Designing an antibody Fv against a Herbaspirillum antibiotic biosynthesis monooxygenase

This site asks a binder to satisfy two kinds of chemistry at once. Aliphatic and aromatic side chains from the target's strands and helices lie beside arginines, a glutamate and a glutamine, so covering the nonpolar surface risks burying polar groups without partners.

The target sequence, possibly one domain of the protein, is: MQKILISYSTRPERADENADLIRDVFDELRKTAPEGLRYMALRAANGQFFHFLQAPEGVEPFAQSEAFASFQWDIRTRLLAPAQRLDVTVVGSYGMTDDDS

The starting heavy and light variable domains are: VH: EVQLQESGPSLVKPSQTLSLTCSVTGDSVTNHYRSWIRKFPGNKLEYMGYISFFGVANYHPSLKSRISITRDTSKNQYYLQLNSVTTEDTATYYCASEGDGVWGAGTTVTVSS VL: DIVLTQSPATLSVTPGDSVSLSCRASQSVGNNLHWYQQKSHESPRLLIKYASTLESGIPSRFSGSGSGTDFTLSINSVETEDFGMYFCQQDFAFPMTFGGGTKLEIK

Here is the predicted structure of the unmutated complex.
Amino acid sequence: MQKILISYSTRPERADENADLIRDVFDELRKTAPEGLRYMALRAANGQFFHFLQAPEGVEPFAQSEAFASFQWDIRTRLLAPAQRLDVTVVGSYGMTDDDS
Amino acid sequence: EVQLQESGPSLVKPSQTLSLTCSVTGDSVTNHYRSWIRKFPGNKLEYMGYISFFGVANYHPSLKSRISITRDTSKNQYYLQLNSVTTEDTATYYCASEGDGVWGAGTTVTVSS
Amino acid sequence: DIVLTQSPATLSVTPGDSVSLSCRASQSVGNNLHWYQQKSHESPRLLIKYASTLESGIPSRFSGSGSGTDFTLSINSVETEDFGMYFCQQDFAFPMTFGGGTKLEIK
Repeated sequence: MQKILISYSTRPERADENADLIRDVFDELRKTAPEGLRYMALRAANGQFFHFLQAPEGVEPFAQSEAFASFQWDIRTRLLAPAQRLDVTVVGSYGMTDDDS
Repeated sequence: EVQLQESGPSLVKPSQTLSLTCSVTGDSVTNHYRSWIRKFPGNKLEYMGYISFFGVANYHPSLKSRISITRDTSKNQYYLQLNSVTTEDTATYYCASEGDGVWGAGTTVTVSS
Repeated sequence: DIVLTQSPATLSVTPGDSVSLSCRASQSVGNNLHWYQQKSHESPRLLIKYASTLESGIPSRFSGSGSGTDFTLSINSVETEDFGMYFCQQDFAFPMTFGGGTKLEIK
């Protein structure tokens, strides 16, 4: 299982659009229910976004995702600086559930 | 030190598929957006497309019908496939990383019969 | 597509001269403008990112300025190793585009 953290800040006027595109990705994921993918996206009040995802090694869970391609298409126009990607190790986890777990 | 190296044929016949490999050393292929860029005779540069952290590719609209960019994380490589080539696709092809500005040395591909 | 227009097309100078290269965008790209150097038979080398940030390992004689539509790359006291092609590149809007280049050559 690979675990990845992506972080970036959007331009303020593009934050709502970015969030809406991410919601479309999650709507698609609820329909496709890809095996082994765990994914959470977070928006901070200051316009910073975080994507934490966990997937089997060597799997490309979004390769066929139309919603993800739409989210990604012009993402650079929405960002203040390049997104940062980190491989991470979970130090702890407790009660991580949302309304659509 | 991060290095990108292109490999593939130097000559492709019209109507065939051009296939190139970019081998990445000193970094994981998934750590940056990875792109393909070509330089035509006359020094015009064209950004062909990229594959993101998430493994999803986006392509220049003029190429979308015939281009594919993919990767293999176990080999630490990413690939360009350009279908139905013509002599107008003759160029030097570069693989490149977004953000850190690292490019391969380039590989010249001639399309001729 | 966003068109980047570089001028002059060729700039002939003597080592030790200070020079400025221009890049103009057909619409605003904010600070999403980057500068590359390419010498003959070499890969492009990133010099300046986000209009004005010097890439690690690039000599301080290089600097960038501008925002929006008008950008400048400056080289203070050109050295013999600086001759070659210079390209600007925008990544504000897809497709990303490059300028036509400025050739810096020895006078």

Numbering is sequential along each chain. Every structure and outcome here comes from computation, and none from experiment. Each design is compared with the template, the best design up to that point. Binder residues are labelled heavy or light, and all others belong to the target.

The first design combines heavy F53L and light F92Y. Heavy Phe53, in CDR-H2, rests against Ile6, Ala83 and Arg85, while light Phe92, in CDR-L3, shares a backbone hydrogen bond with Thr77. The calculation has no real preference, and the template stays. The leucine gives up Ile6 but bonds to Arg85 through its backbone, and the tyrosine loses the Thr77 bond. Gains and losses may cancel.

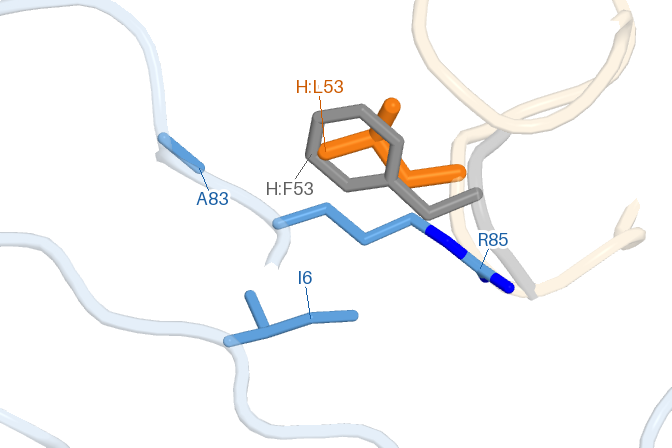
Heavy F53L with the target's Ile6, Ala83 and Arg85, showing the old side chain in gray, the new in orange and target residues in blue. Here and below, any dashes link polar atoms that lie close in one sampled model; the description keeps to bonds found in a majority of the models.

Light F92S and light A93F change the residue bonded to Thr77 and its neighbor, which only grazes Thr77. The pair fares about the same as the template and is set aside. The new phenylalanine lies against Thr77, but the serine lacks the backbone bond and hardly reaches the target.

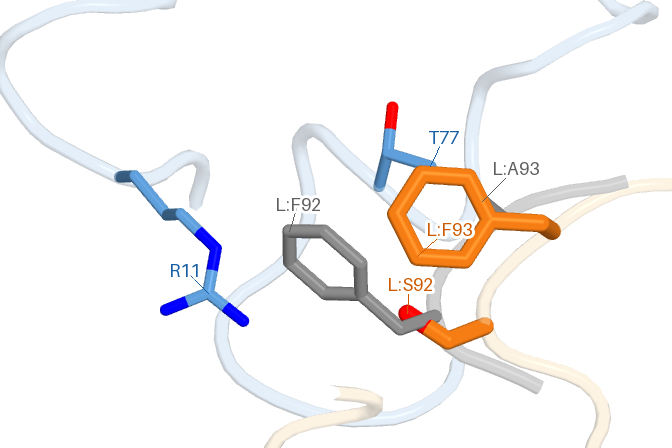
Light F92S and A93F with the target's Arg11 and Thr77.

Heavy S52K replaces a CDR-H2 serine that hydrogen-bonds to Gln72. The calculation strongly disfavors it. No reliable binding arrangement emerges, perhaps because a long, charged side chain cannot fit where a small hydroxyl meets the helix.

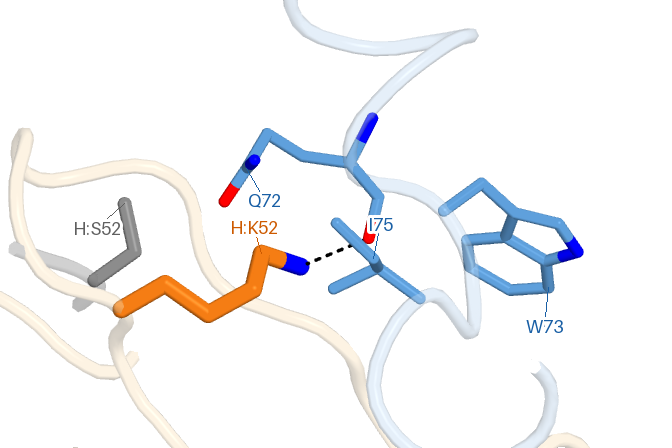
Heavy S52K with the target's Gln72, Trp73 and Ile75.

Heavy E98S alters the CDR-H3 glutamate that lies against Arg76 in a salt bridge. This design is heavily disfavored, and its placement on the target is uncertain. Serine is short and neutral, so the arginine probably loses a needed countercharge.

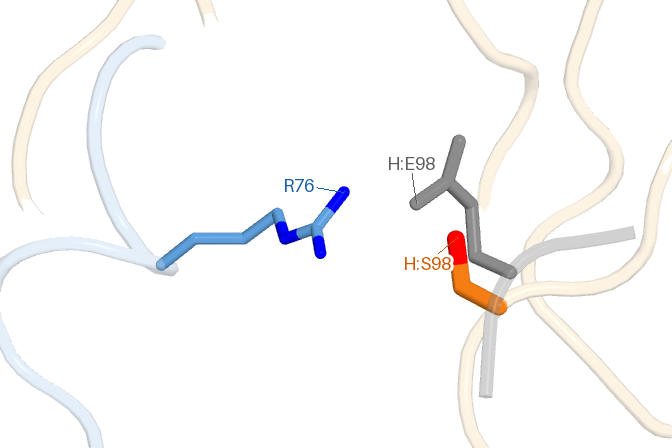
Heavy E98S with the target's Arg76.

Light A93N replaces the alanine at the edge of Thr77. The calculation is essentially indifferent, so the template stands. Asparagine does reach Thr77, but contact from a small polar group apparently adds little.

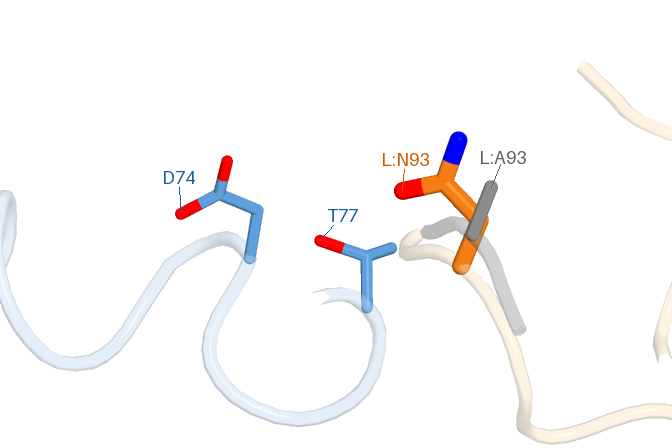
Light A93N with the target's Asp74 and Thr77.

Light A93F changes the same marginal alanine, this time with light Phe92 intact. It is favored by the calculation and becomes the template. The ring settles against Thr77, plausibly covering more nonpolar surface than alanine or asparagine can. Light Asp91 also gains a backbone hydrogen bond to Arg76, although heavy Tyr50 loses its bond to the Gln72 backbone. The earlier pairing now suggests that light F92S cancelled a benefit.

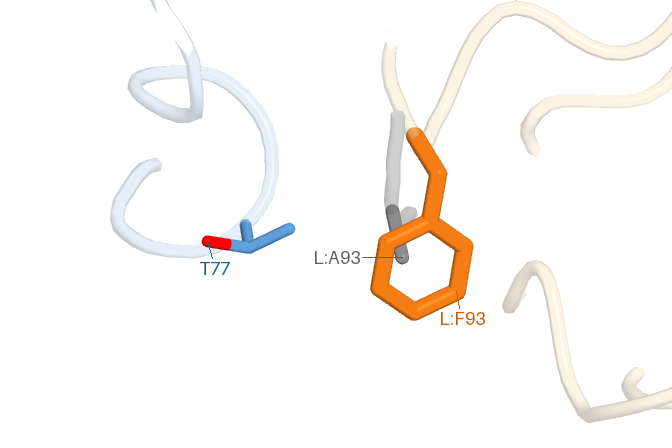
Light A93F with the target's Thr77.

Heavy F54N replaces a CDR-H2 ring nestled among Ile6, His51, Leu53 and Phe68. The calculation disfavors it by a wide margin and cannot place the binder with confidence. A small polar amide would leave this largely hydrophobic pocket poorly filled, which is the likely cause.

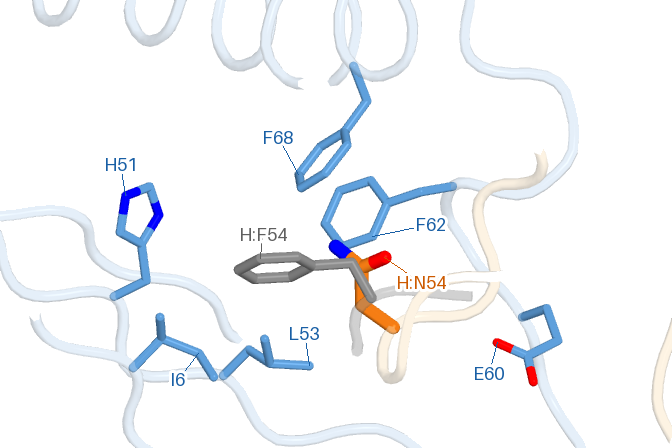
Heavy F54N, laid onto the earlier design's pose, with the target's Ile6, His51, Leu53, Glu60, Phe62 and Phe68.

Heavy N58D changes a CDR-H2 asparagine that hydrogen-bonds to Gln72 and leans on both Gln72 and Trp73. The result is about level with the template, which is retained. Aspartate keeps the hydrogen bond and the Trp73 contact, so similar shape and a polar tip seem sufficient.

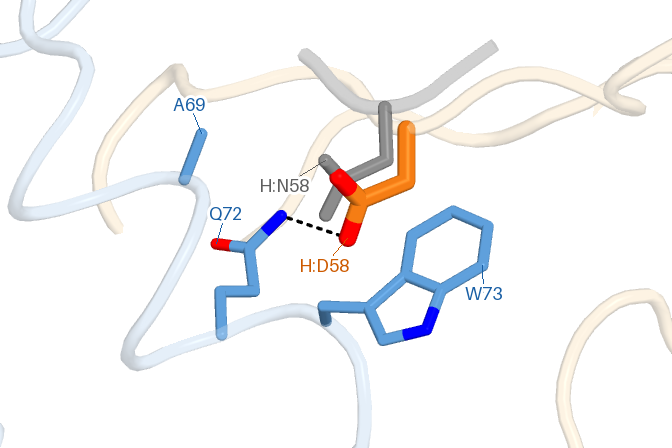
Heavy N58D with the target's Ala69, Gln72 and Trp73.

Light F92Y, now made alone, modifies a ring that in this template lies across Arg76 and Thr77. It is disfavored. The tyrosine contacts Arg11 instead, and light Phe93 loses Thr77. Accommodating the hydroxyl may draw the loop away from the helix.

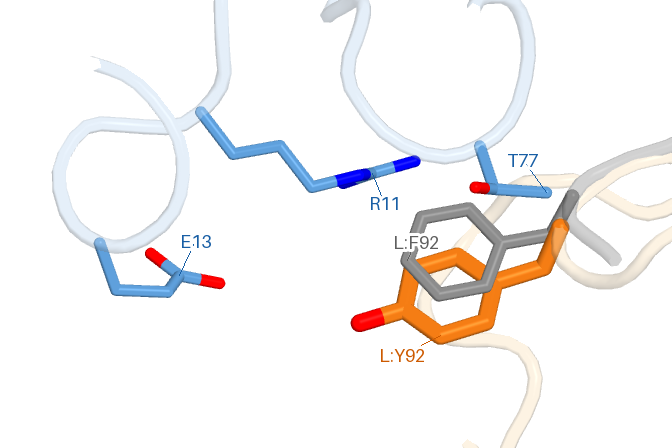
Light F92Y, with the old binder laid onto the new pose, near the target's Arg11, Glu13 and Thr77.

Heavy N31Y and light F94Y come together. Heavy Asn31, in CDR-H1, hydrogen-bonds to Arg85, and light Phe94 sits against Trp73. The calculation disfavors the combination. Heavy Tyr31 trades the Arg85 bond for one to Asp87 while still touching Arg85, and light Tyr94 keeps Trp73. Light Asp91 loses its Arg76 bond, but the contacts do not show which replacement is responsible.

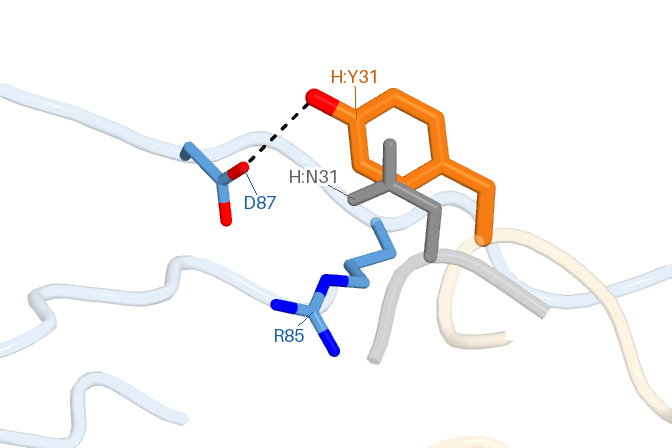
Heavy N31Y with the target's Arg85 and Asp87.

Light Y50K replaces the CDR-L2 tyrosine resting on Pro82. This too is disfavored by the calculation. Lysine leaves Pro82 and only brushes Leu80, suggesting that a flat ring suits the proline better than a flexible chain does.

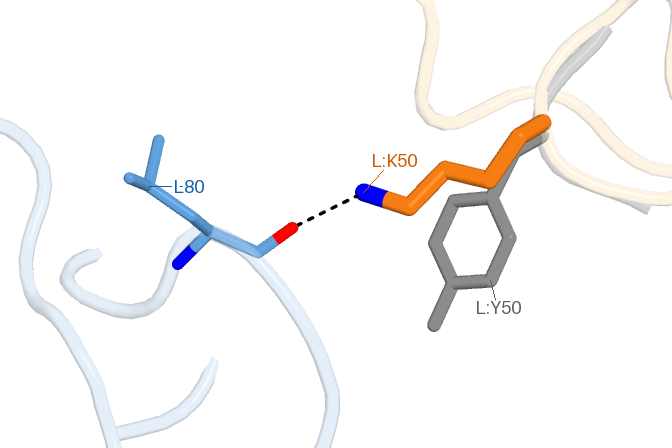
Light Y50K, with the old binder laid onto the new pose, near the target's Leu80.

Light Y50I and light F94I replace the rings that meet Pro82 and Trp73, respectively. The design is strongly disfavored. Light Ile50 also misses Pro82, while light Ile94 touches Trp73 and Asp74, and heavy Asn58 loses its hydrogen bond to Gln72. Branched side chains seem poor stand-ins for these rings, though the cost cannot be divided between them.

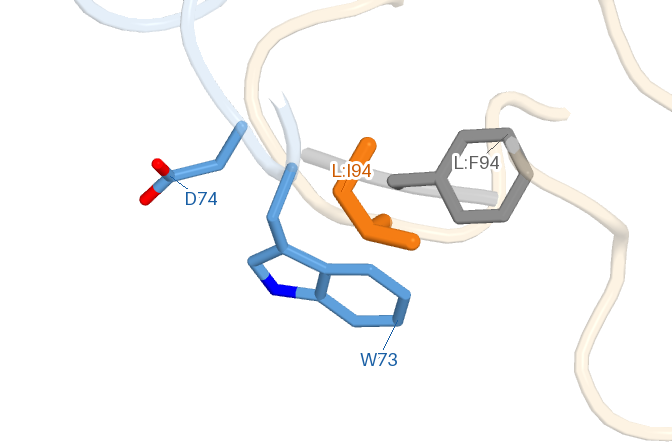
Light F94I, with the old binder laid onto the new pose, near the target's Trp73 and Asp74.

Heavy S52R and heavy G55V change the serine bonded to Gln72 and a glycine that skims Glu60 and Ala63. The calculation sharply disfavors them, leaving no trustworthy model of the complex. Arginine may crowd the helix as lysine appeared to, and valine may strain the loop, but neither is tested alone.

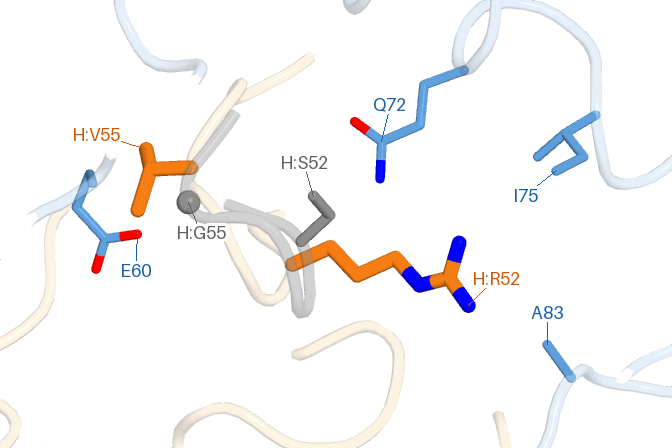
Heavy S52R and G55V with the target's Glu60, Gln72, Ile75 and Ala83.

Heavy Y33D replaces a CDR-H1 tyrosine that by now makes only glancing contact with Arg76. The calculation favors it, and it joins light A93F in the template. Aspartate forms a salt bridge with Arg76, which presumably outweighs the loss of the light Asp91 backbone bond to the same arginine.

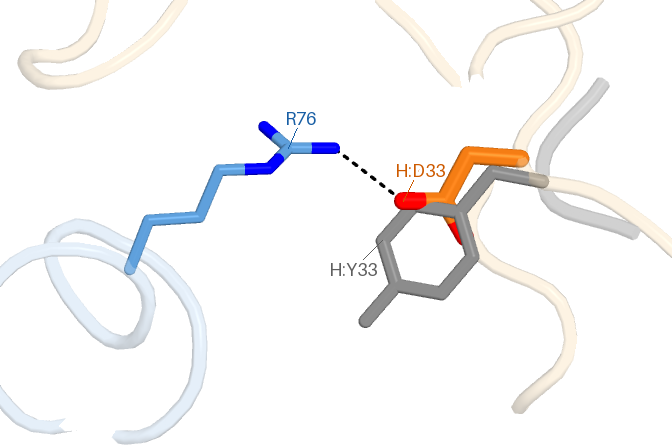
Heavy Y33D with the target's Arg76.

Heavy A57Y enlarges a CDR-H2 alanine on the fringe of Ala69 and Gln72. It is disfavored relative to the new template. The tyrosine merely grazes Ala63 and Gln72, and heavy Phe54 loses Leu53. The extra bulk may shift the loop without finding a surface of its own.

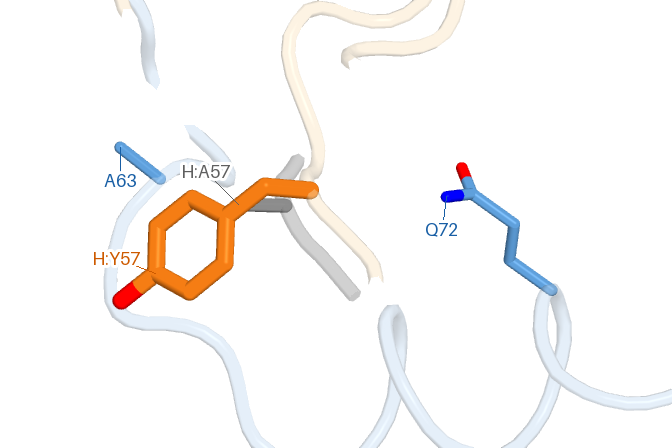
Heavy A57Y with the target's Ala63 and Gln72.

Heavy T30F replaces a CDR-H1 threonine that hydrogen-bonds to Arg85 through both backbone and side chain. Neither version is preferred, so threonine stays. The ring lies against Gln2, Ile4 and Arg85, apparently an even exchange of hydrogen bonding for surface contact.

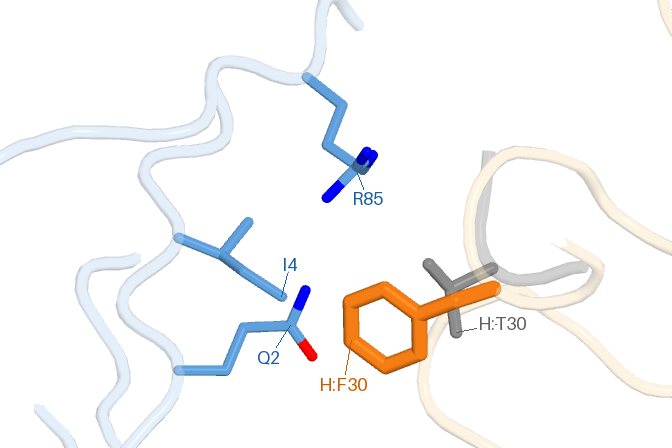
Heavy T30F with the target's Gln2, Ile4 and Arg85.

Heavy N58V changes the asparagine that now hydrogen-bonds to Gln72 and the Ala69 backbone while touching Trp73. The calculation disfavors this replacement. Valine still touches Gln72 and Trp73 but makes neither bond, and heavy Pro61 loses Trp73. Since aspartate was tolerated, the position probably needs a polar partner for Gln72.

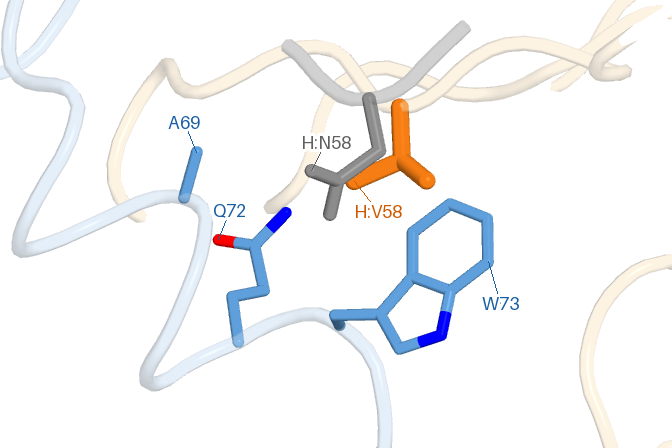
Heavy N58V with the target's Ala69, Gln72 and Trp73.

Heavy F53L and heavy F54W change adjacent rings, the first against Ile6 and Arg85 and the second against Ile6, Leu53 and Phe68. The pair is favored by the calculation and carried forward. Leucine keeps its predecessor's contacts and adds Ala83 and a backbone bond to Arg85. Tryptophan retains Ile6 and Phe68, leaves Leu53, and reaches Tyr8, His51 and Phe71. The larger ring probably fills the pocket more fully, but the credit belongs to the pair.

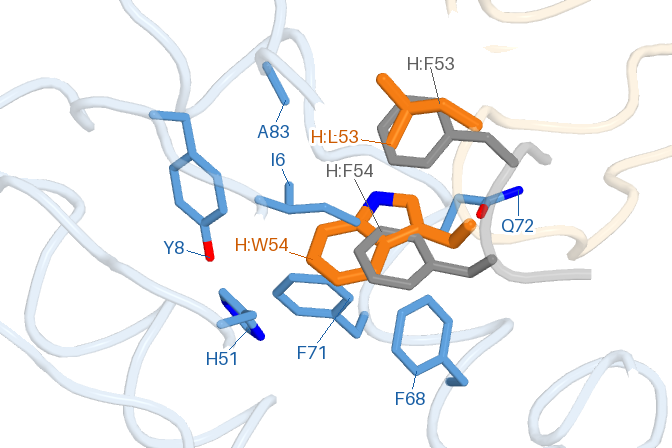
Heavy F53L and F54W with the target's Ile6, Tyr8, His51, Phe68, Phe71, Gln72 and Ala83.

That design is the best overall. It carries light A93F and heavy Y33D, F53L and F54W, is strongly favored over the start, and has a confidently predicted interface.

Its sequences are: VH: EVQLQESGPSLVKPSQTLSLTCSVTGDSVTNHDRSWIRKFPGNKLEYMGYISLWGVANYHPSLKSRISITRDTSKNQYYLQLNSVTTEDTATYYCASEGDGVWGAGTTVTVSS VL: DIVLTQSPATLSVTPGDSVSLSCRASQSVGNNLHWYQQKSHESPRLLIKYASTLESGIPSRFSGSGSGTDFTLSINSVETEDFGMYFCQQDFFFPMTFGGGTKLEIK

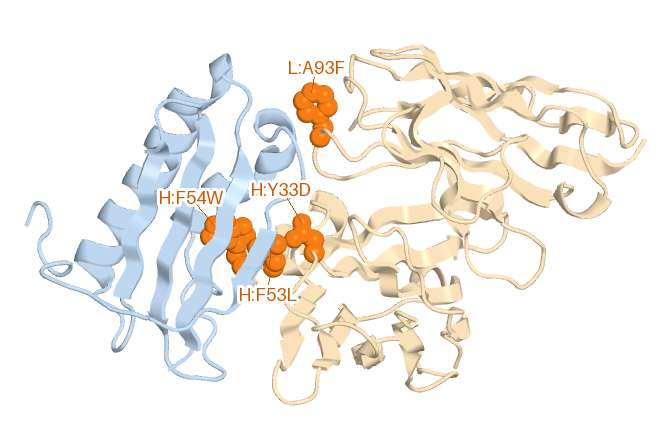
The final complex, with the target in pale blue, the binder in pale orange and side chains that differ from the start as orange spheres.

For this target, the predictions favor a large aromatic at heavy 54, in the pocket around Ile6 and Phe68, with tryptophan working well beside leucine at heavy 53. Around Gln72 they favor the small serine at heavy 52 and asparagine or aspartate at heavy 58. Arg76 calls for acidic partners: aspartate at heavy 33 helps, and glutamate at heavy 98 is worth keeping, although its salt bridge is absent from the final model. Heavy Val56 against Phe62 and Phe68, and heavy Arg71 paired with Glu60, persist but were never varied.

On the light chain, the predictions favor phenylalanines at 92, 93 and 94 along Trp73, Arg76 and Thr77, and tyrosine at 50, although its Pro82 contact is also missing from the final model. They argue against long basic side chains at heavy 52, a small polar residue at heavy 54, tyrosine at heavy 57 or light 92, and the loss of hydrogen bonding at heavy 58.